Engineer: The target is the ABC transporter Uup C-terminal domain-containing protein from Anaerolineae, possibly just one domain of it.

Target sequence: MADKSSDSYDKVRLYRELVLKYEEIDAEIDALIMAVSGAPDKLSSTERDRYRELARRRDELQNEMRWLEQQLMGEDDPDKTE

Starting nanobody, numbered sequentially rather than by an antibody scheme: QVQLQESGGGLVQAGGSLRLSCAASGYTSSILLMGWYRQAPGKEREFVAAIVGKSLTDYADSVKGRFTISRDNAKNTVYLQMNSLKPEDTAVYYCAAGVVGGNRYAYWGQGTQVTVSS

Folding the sequences together gives this model.
Amino acid sequence: MADKSSDSYDKVRLYRELVLKYEEIDAEIDALIMAVSGAPDKLSSTERDRYRELARRRDELQNEMRWLEQQLMGEDDPDKTE
Amino acid sequence: QVQLQESGGGLVQAGGSLRLSCAASGYTSSILLMGWYRQAPGKEREFVAAIVGKSLTDYADSVKGRFTISRDNAKNTVYLQMNSLKPEDTAVYYCAAGVVGGNRYAYWGQGTQVTVSS
């Protein structure tokens, strides 16, 4: 029975890729905030729109990552009776 | 949070072997994934190997069959056994941990140099 291990392999790969994408978006948000000396209320209208878009993408990644975390934790302890 | 410390890097001749270790400390119950990335001078950081739990592993194609990742959950230590080393494997190797339940998803070690001479 190798079918489950192939599916789990794909989930591990997807999860690690999402972690790096999340970090990239976080870094871009930090760079945006640091350009205004850490004062987000000083963002221009255009910069504020970009910040909101980045934050939305980050939230979407986080939702997918939460789902994968639950799947991967279940794979590691499939019975969950312990 | 989580602290990661690599060890085991060094100089080795082509065809040789090396074993890297990464010890995690701090808030280790939140660690879901541990793994290794590497970066050679002038290149982007690239994935090497990852492990989730006891046995869910993933490897870059360039290291499959030569490198093995394993984990000692009692010590929160991950290992990378590197066999049949090639000069192309020369890089700084970084340990990484993917964590759950916080506002930061990844933690990185400071890196350990691996140099493979021909």

Analyst: All structures and binding outcomes here are computed predictions, not measurements.

Engineer: The first candidate combines Leu33Met in CDR1 with Leu56Pro in CDR2. Leu33 rests against the target's Tyr15 and Arg16, and Leu56 against its Ser8 and Val12. Does this variant enhance binding?

Analyst: No, predicted binding falls, and the complex has no reliable pose. Both leucines supply hydrophobic contact with one target helix, and either replacement could disturb it. The starting design remains the incumbent.

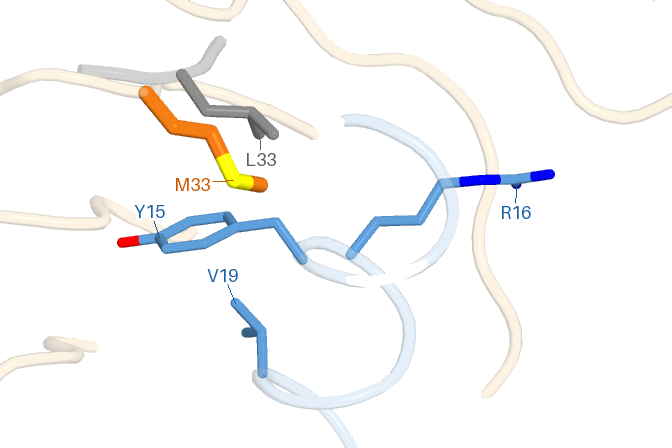
Leu33Met near the target's Tyr15, Arg16 and Val19, with the old side chain gray, the new one orange and target residues blue. These views use one predicted model apiece and draw its polar contacts as dashes; the text counts only contacts that most of the models share.

Engineer: Ala106 in CDR3 sits against the target's Glu23. Does Ala106Ser do anything to binding at all?

Analyst: Yes, it is predicted to weaken it greatly, leaving the placement uncertain. A hydroxyl may be costly to bury here, though the contacts hardly explain so large a drop.

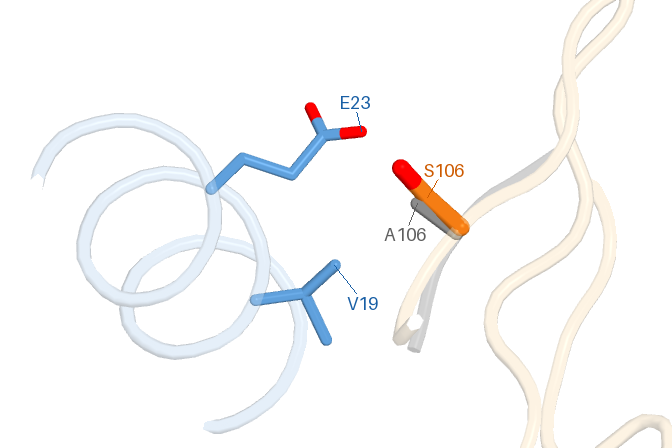
Ala106Ser, overlaid on the incumbent's pose, with the target's Val19 and Glu23.

Engineer: Tyr105 in CDR3 contacts the target's Tyr22, Gln62 and Met65, and hydrogen-bonds to Gln62. True or false: Tyr105Phe would boost affinity.

Analyst: False; predicted affinity goes down, with no dependable pose. Phenylalanine keeps the bulky ring without the hydroxyl that may help it fit these partly polar surroundings.

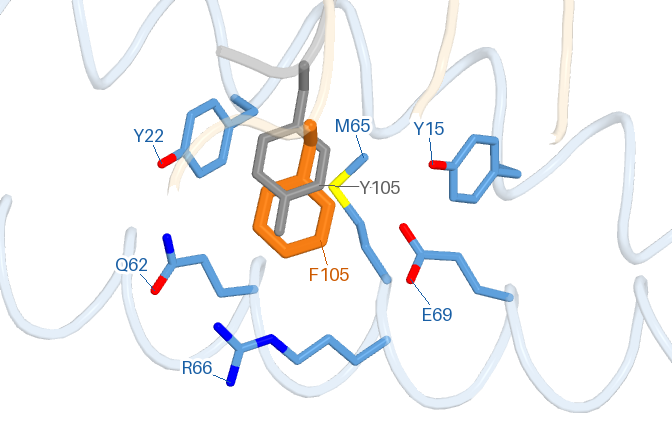
Tyr105Phe among target residues including Tyr22, Gln62 and Met65.

Engineer: Now Tyr105Phe comes with Leu56Val, shortening the side chain that touches the target's Ser8 and Val12. Does the pair enhance binding?

Analyst: No, modelled binding drops sharply, and the docking is unresolved. Tyr105Phe is already unfavorable alone, and valine may add to that by falling short of leucine's contacts.

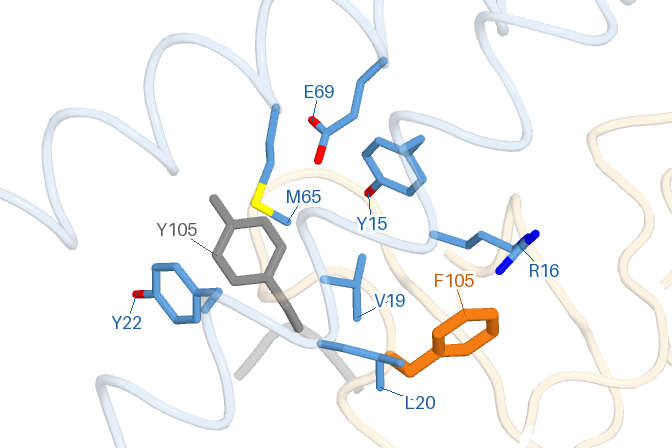
Tyr105Phe, overlaid on the incumbent's pose, with target residues including Val19, Tyr22 and Met65.

Engineer: Gly53 in CDR2 only grazes the target's Asp76. Does Gly53His affect binding at all?

Analyst: Yes, it weakens it in the prediction, and no clear pose emerges. The loop may need glycine's small size or backbone freedom.

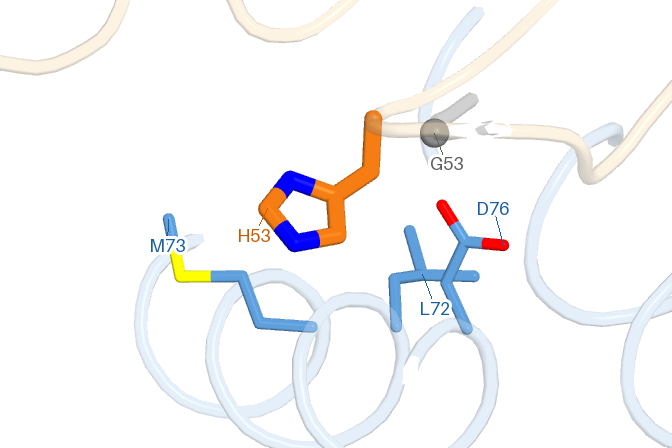
Gly53His beside the target's Leu72, Met73 and Asp76.

Engineer: True or false: Gly53Pro, at that same glycine near the target's Asp76, would raise affinity.

Analyst: False; computed affinity declines, again without a trustworthy pose. Proline restricts the backbone and could reshape CDR2. We keep the incumbent.

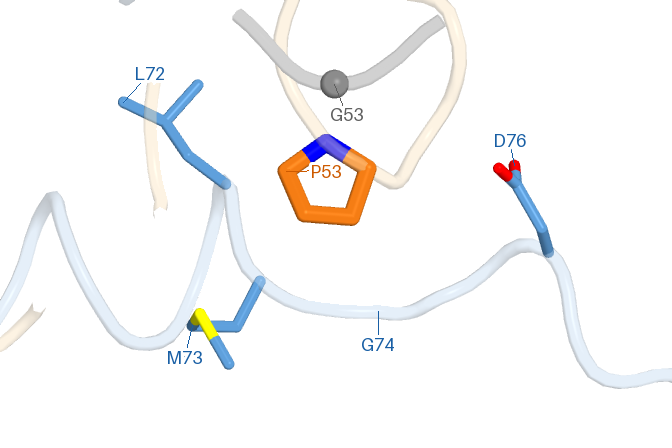
Gly53Pro near the target's Leu72, Met73, Gly74 and Asp76.

Engineer: Next are Leu56Met and Asp58Gly, both in CDR2. Leu56 touches the target's Ser8 and Val12, while Asp58 forms salt bridges with its Arg13 and Arg16. Does this candidate bind better?

Analyst: No, it is predicted to bind far worse, with no settled position. Glycine cannot pair with the arginines, which is a plausible cause, but the methionine's share is unknown.

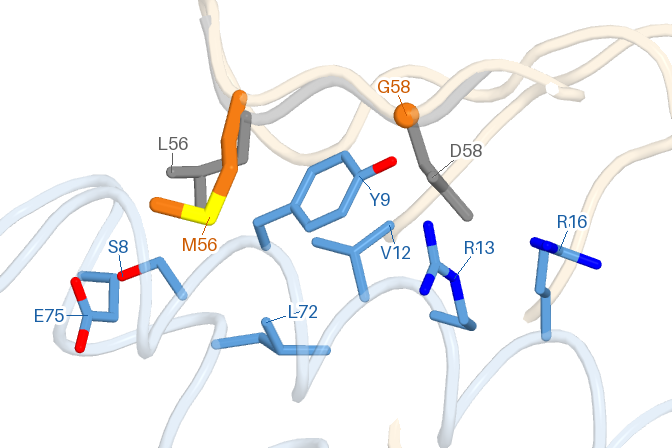
Leu56Met and Asp58Gly, overlaid on the incumbent's pose, with target residues including Ser8, Val12, Arg13 and Arg16.

Engineer: Suppose Asp58Gly, at the same salt bridges, comes with Tyr59Asn. Tyr59, also in CDR2, just brushes the target's Tyr9. Does that alter binding?

Analyst: Yes, expected binding is much weaker, and the pose is unreliable. Two large losses now share Asp58Gly, suggesting that the charge pairing matters, although neither isolates it.

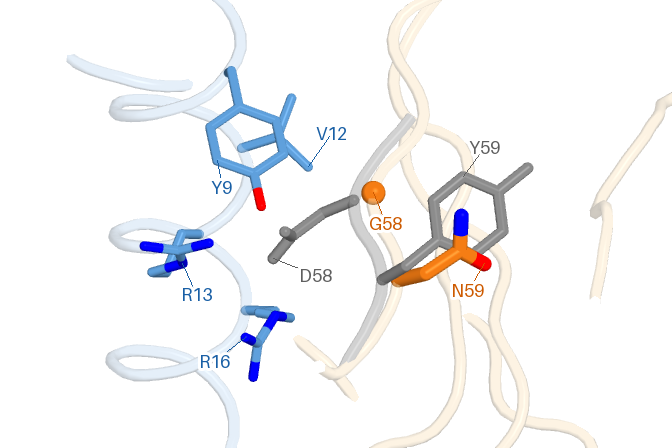
Asp58Gly and Tyr59Asn, overlaid on the incumbent's pose, with the target's Tyr9, Val12, Arg13 and Arg16.

Engineer: Asn103 in CDR3 makes slight contact with the target's Tyr22 and Asp26. True or false: Asn103Tyr would boost affinity.

Analyst: False; predicted affinity is lower. There is no firm pose, and such faint original contacts offer little explanation.

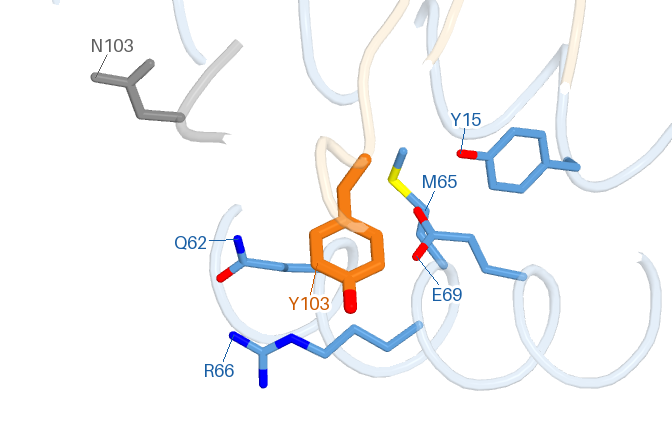
Asn103Tyr, overlaid on the incumbent's pose, with target residues including Gln62, Met65 and Arg66.

Engineer: Take Val100Asn with Ala106Lys in CDR3. Val100 lies against the target's Glu69, and Ala106 against its Glu23. Does this variant enhance binding?

Analyst: No, modelled binding is greatly reduced, with no convincing placement. Lysine could in principle pair with glutamate, but both sites may prefer compact nonpolar groups. That would fit Ala106Ser, though these two changes cannot be separated.

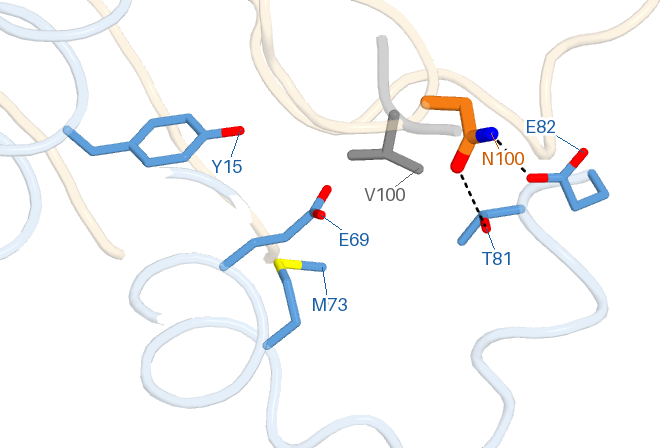
Val100Asn with target residues including Tyr15, Glu69 and Met73.

Engineer: Back to Tyr105, with its packing on the target's Tyr22, Gln62 and Met65 and its hydrogen bond to Gln62. Does Tyr105Val do anything to binding?

Analyst: Yes, it strengthens predicted binding, and this candidate becomes the incumbent. Valine touches all three residues without the hydrogen bond, so that bond is dispensable. Since phenylalanine does worse, a smaller side chain may let the nanobody settle differently. Its framework Tyr37 gains contact with the target's Val19 and a hydrogen bond to the Arg16 backbone.

There are costs. The binder's Leu32 loses the target's Tyr15, Leu33 loses Arg16, and Lys54 loses its backbone hydrogen bond to Asp76. The binder's Glu44 also nears the target's like-charged Glu24.

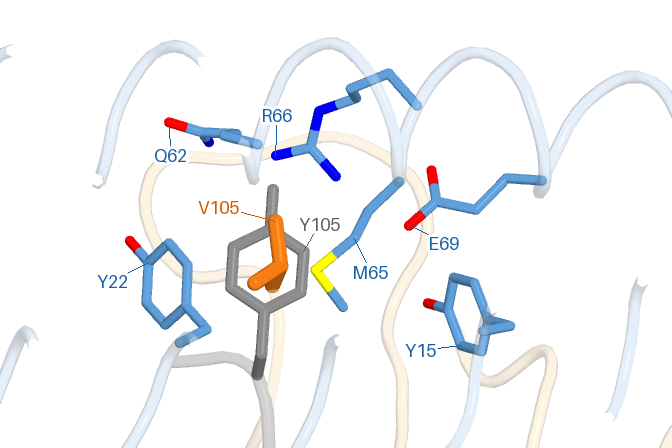
Tyr105Val among target residues including Tyr22, Gln62 and Met65.

Engineer: With Val105 in place, Arg104 in CDR3 only skims the target's Arg66. True or false: Arg104Trp would increase affinity.

Analyst: False; computed affinity plunges, and the pose is undetermined. The contacts don't explain it, though a large indole might distort the loop.

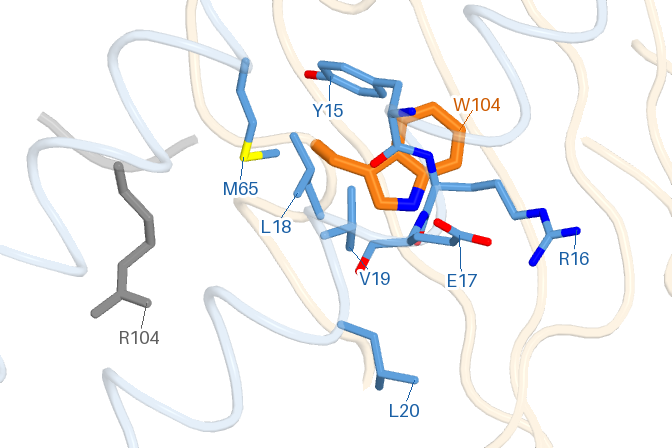
Arg104Trp, overlaid on the incumbent's pose, with target residues including Tyr15, Arg16, Val19 and Leu20.

Engineer: Leu33 in CDR1 now leans on the target's Tyr15. Does Leu33Asp improve binding?

Analyst: No, predicted binding is far weaker, with no credible pose. Burying a carboxylate against an aromatic ring probably costs more than the target's nearby Arg16 can repay.

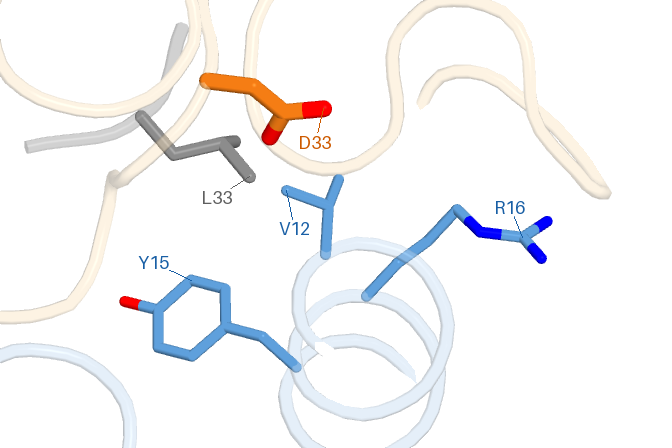
Leu33Asp beside the target's Val12, Tyr15 and Arg16.

Engineer: Gly53 still sits at the fringe of the target's Asp76. Does Gly53His make any difference on this incumbent?

Analyst: Yes, it weakens modelled binding severely and leaves the docking uncertain. Histidine is unfavorable in both backgrounds, which suggests a local constraint in CDR2.

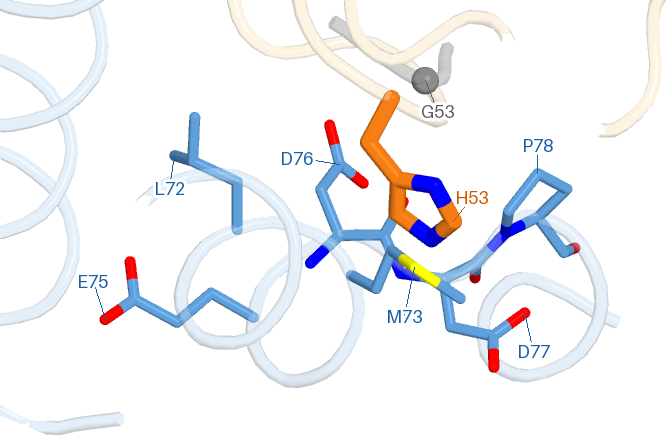
Gly53His, overlaid on the incumbent's pose, with target residues including Leu72, Met73 and Asp76.

Engineer: Consider Gly53Ala with Gly98Lys in CDR3. These glycines lightly touch the target's Asp76 and Tyr15, respectively. True or false: the pair would boost affinity.

Analyst: False; expected affinity falls steeply, without a well-defined pose. Even a methyl may be too much at 53, or lysine may put charge on the target's hydrophobic patch around Tyr15 and Val19. Either could be responsible.

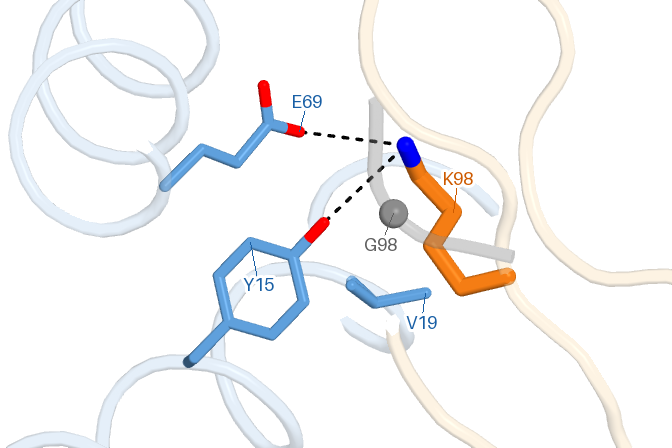
Gly98Lys with the target's Tyr15, Val19 and Glu69.

Engineer: And Gly53Tyr alone, at that marginal contact with the target's Asp76? Does it enhance binding?

Analyst: No, the prediction is much worse and gives no reliable placement. Every candidate replacing Gly53 has lost ground, consistent with a loop that needs glycine there.

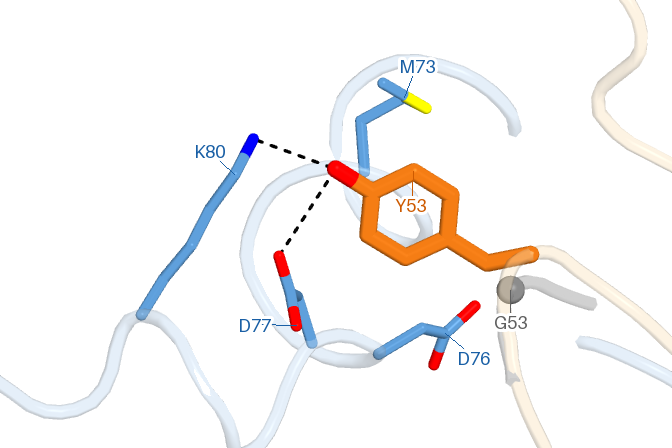
Gly53Tyr near the target's Met73, Asp76, Asp77 and Lys80.

Engineer: Now Leu32Phe in CDR1 comes with Gly101Met in CDR3. Leu32 contacts the target's Glu69 and Leu72, while Gly101 hardly reaches its Arg66 and Glu69. Do these changes affect binding?

Analyst: Yes, they strengthen predicted binding, and both pass into the new incumbent. Phe32 keeps leucine's partners and adds the target's Tyr15 and Met73, while Met101 has no consistent target contact. The binder's Val99 gains a backbone hydrogen bond to the target's Tyr15. Its Val100 trades the target's Met73 for Gln62 and Met65, and its Val105 lets go of Gln62.

The larger ring may fill space between the target's helices, but methionine could also be reshaping CDR3, so the credit stays with the pair.

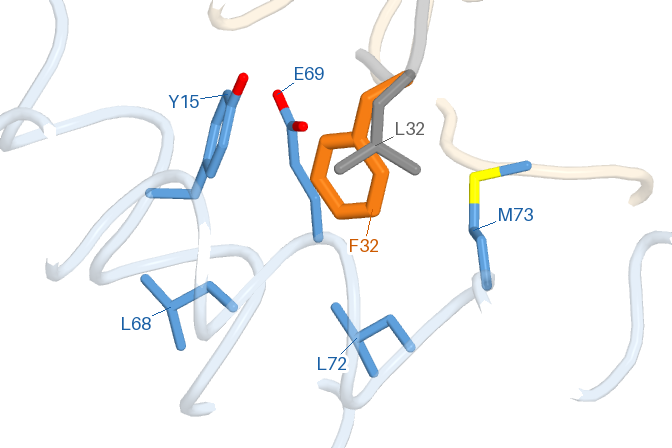
Leu32Phe among the target's Tyr15, Leu68, Glu69, Leu72 and Met73.

Engineer: Val100 now nestles against the target's Gln62, Met65, Arg66 and Glu69, with a backbone hydrogen bond to Glu69. True or false: Val100Asp would boost affinity.

Analyst: False; predicted affinity drops a long way. Aspartate loses that packing and sits near the negative Glu69, so repulsion probably contributes. Two more backbone hydrogen bonds disappear, from the binder's Val99 to the target's Tyr15 and from its Asn103 to Tyr22.

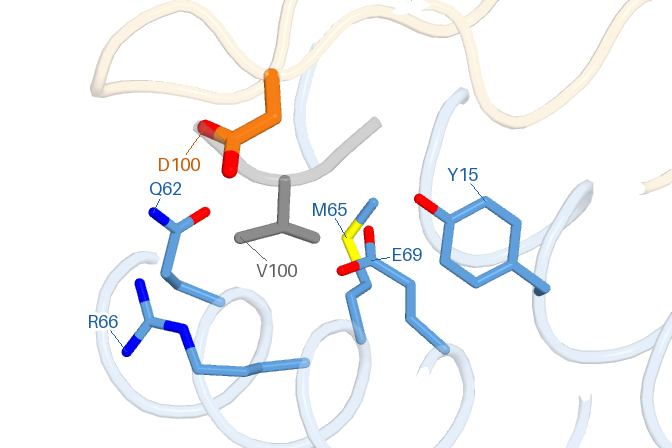
Val100Asp with the target's Tyr15, Gln62, Met65, Arg66 and Glu69.

Engineer: Gly98 in CDR3 has only a glancing contact with the target's Tyr15. Does Gly98Phe enhance binding?

Analyst: Yes, modelled binding improves, making this the incumbent. The ring lies against the target's Arg16 and Val19, probably filling room that glycine leaves empty. Bulk at 98 is therefore an unlikely explanation for the earlier result with lysine.

The binder's Leu33 regains the target's Arg16, Val105 reaches Val19, and Ala106 touches Glu23. In exchange, the binder's Tyr37 loses its hydrogen bond to Arg16 and its contact with Leu20, and Val99 loses its bond to Tyr15.

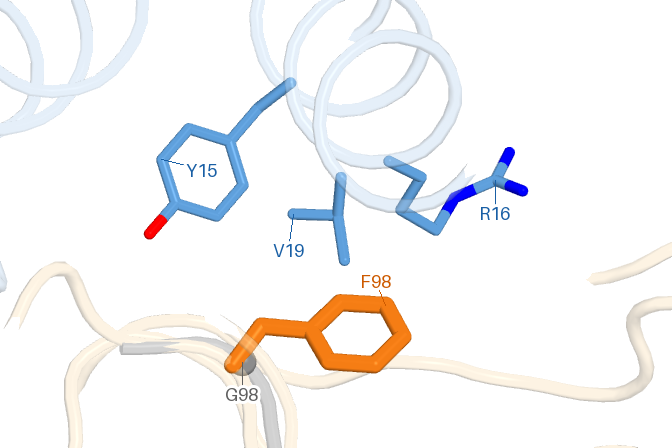
Gly98Phe beside the target's Tyr15, Arg16 and Val19.

Engineer: Which design is best overall?

Analyst: This incumbent, carrying Leu32Phe, Gly98Phe, Gly101Met and Tyr105Val. It is predicted to bind far better than the start, with moderate confidence in its interface.

Final sequence: QVQLQESGGGLVQAGGSLRLSCAASGYTSSIFLMGWYRQAPGKEREFVAAIVGKSLTDYADSVKGRFTISRDNAKNTVYLQMNSLKPEDTAVYYCAAFVVMGNRVAYWGQGTQVTVSS

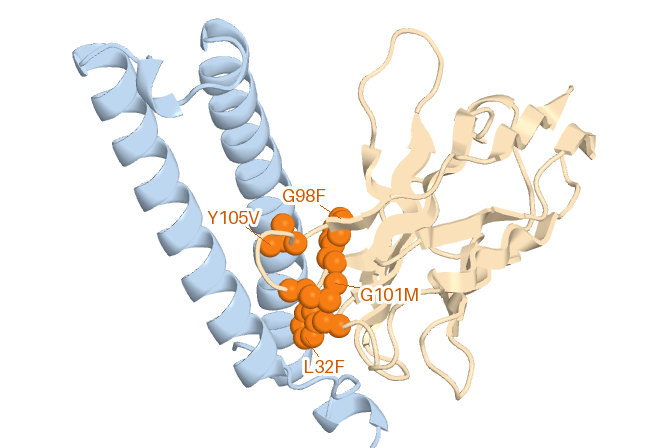
The final complex, with the target pale blue, the binder pale orange and side chains that differ from the start as orange spheres.

Engineer: What does this target want from a binder?

Analyst: The predictions favor nonpolar packing across its helices. Binder position 32 suits a ring against the target's Tyr15, Glu69 and Leu72, though that gain comes together with Met101. Position 98 favors phenylalanine against Arg16 and Val19. Compact hydrophobic side chains suit CDR3 elsewhere: Val100 on the target stretch from Gln62 to Glu69, Val105 on Val19, Tyr22 and Met65, and Ala106 on Glu23. The binder's Leu33 and Leu56 cover the target's Tyr15 and Val12, respectively.

Polar contacts complete the modelled interface. The binder's Asp58 pairs with the target's Arg13 and Arg16, and framework Trp108 hydrogen-bonds to Glu23 while resting on Leu20. Backbone hydrogen bonds link binder positions 54, 100, 102 and 103 to the target's Asp76, Glu69, Gln62 and Tyr22, respectively.

The predictions argue against acidic side chains at binder positions 33 and 100, polar ones at 106, large aromatics at 103 through 105, and replacing Gly53 or, less certainly, Asp58.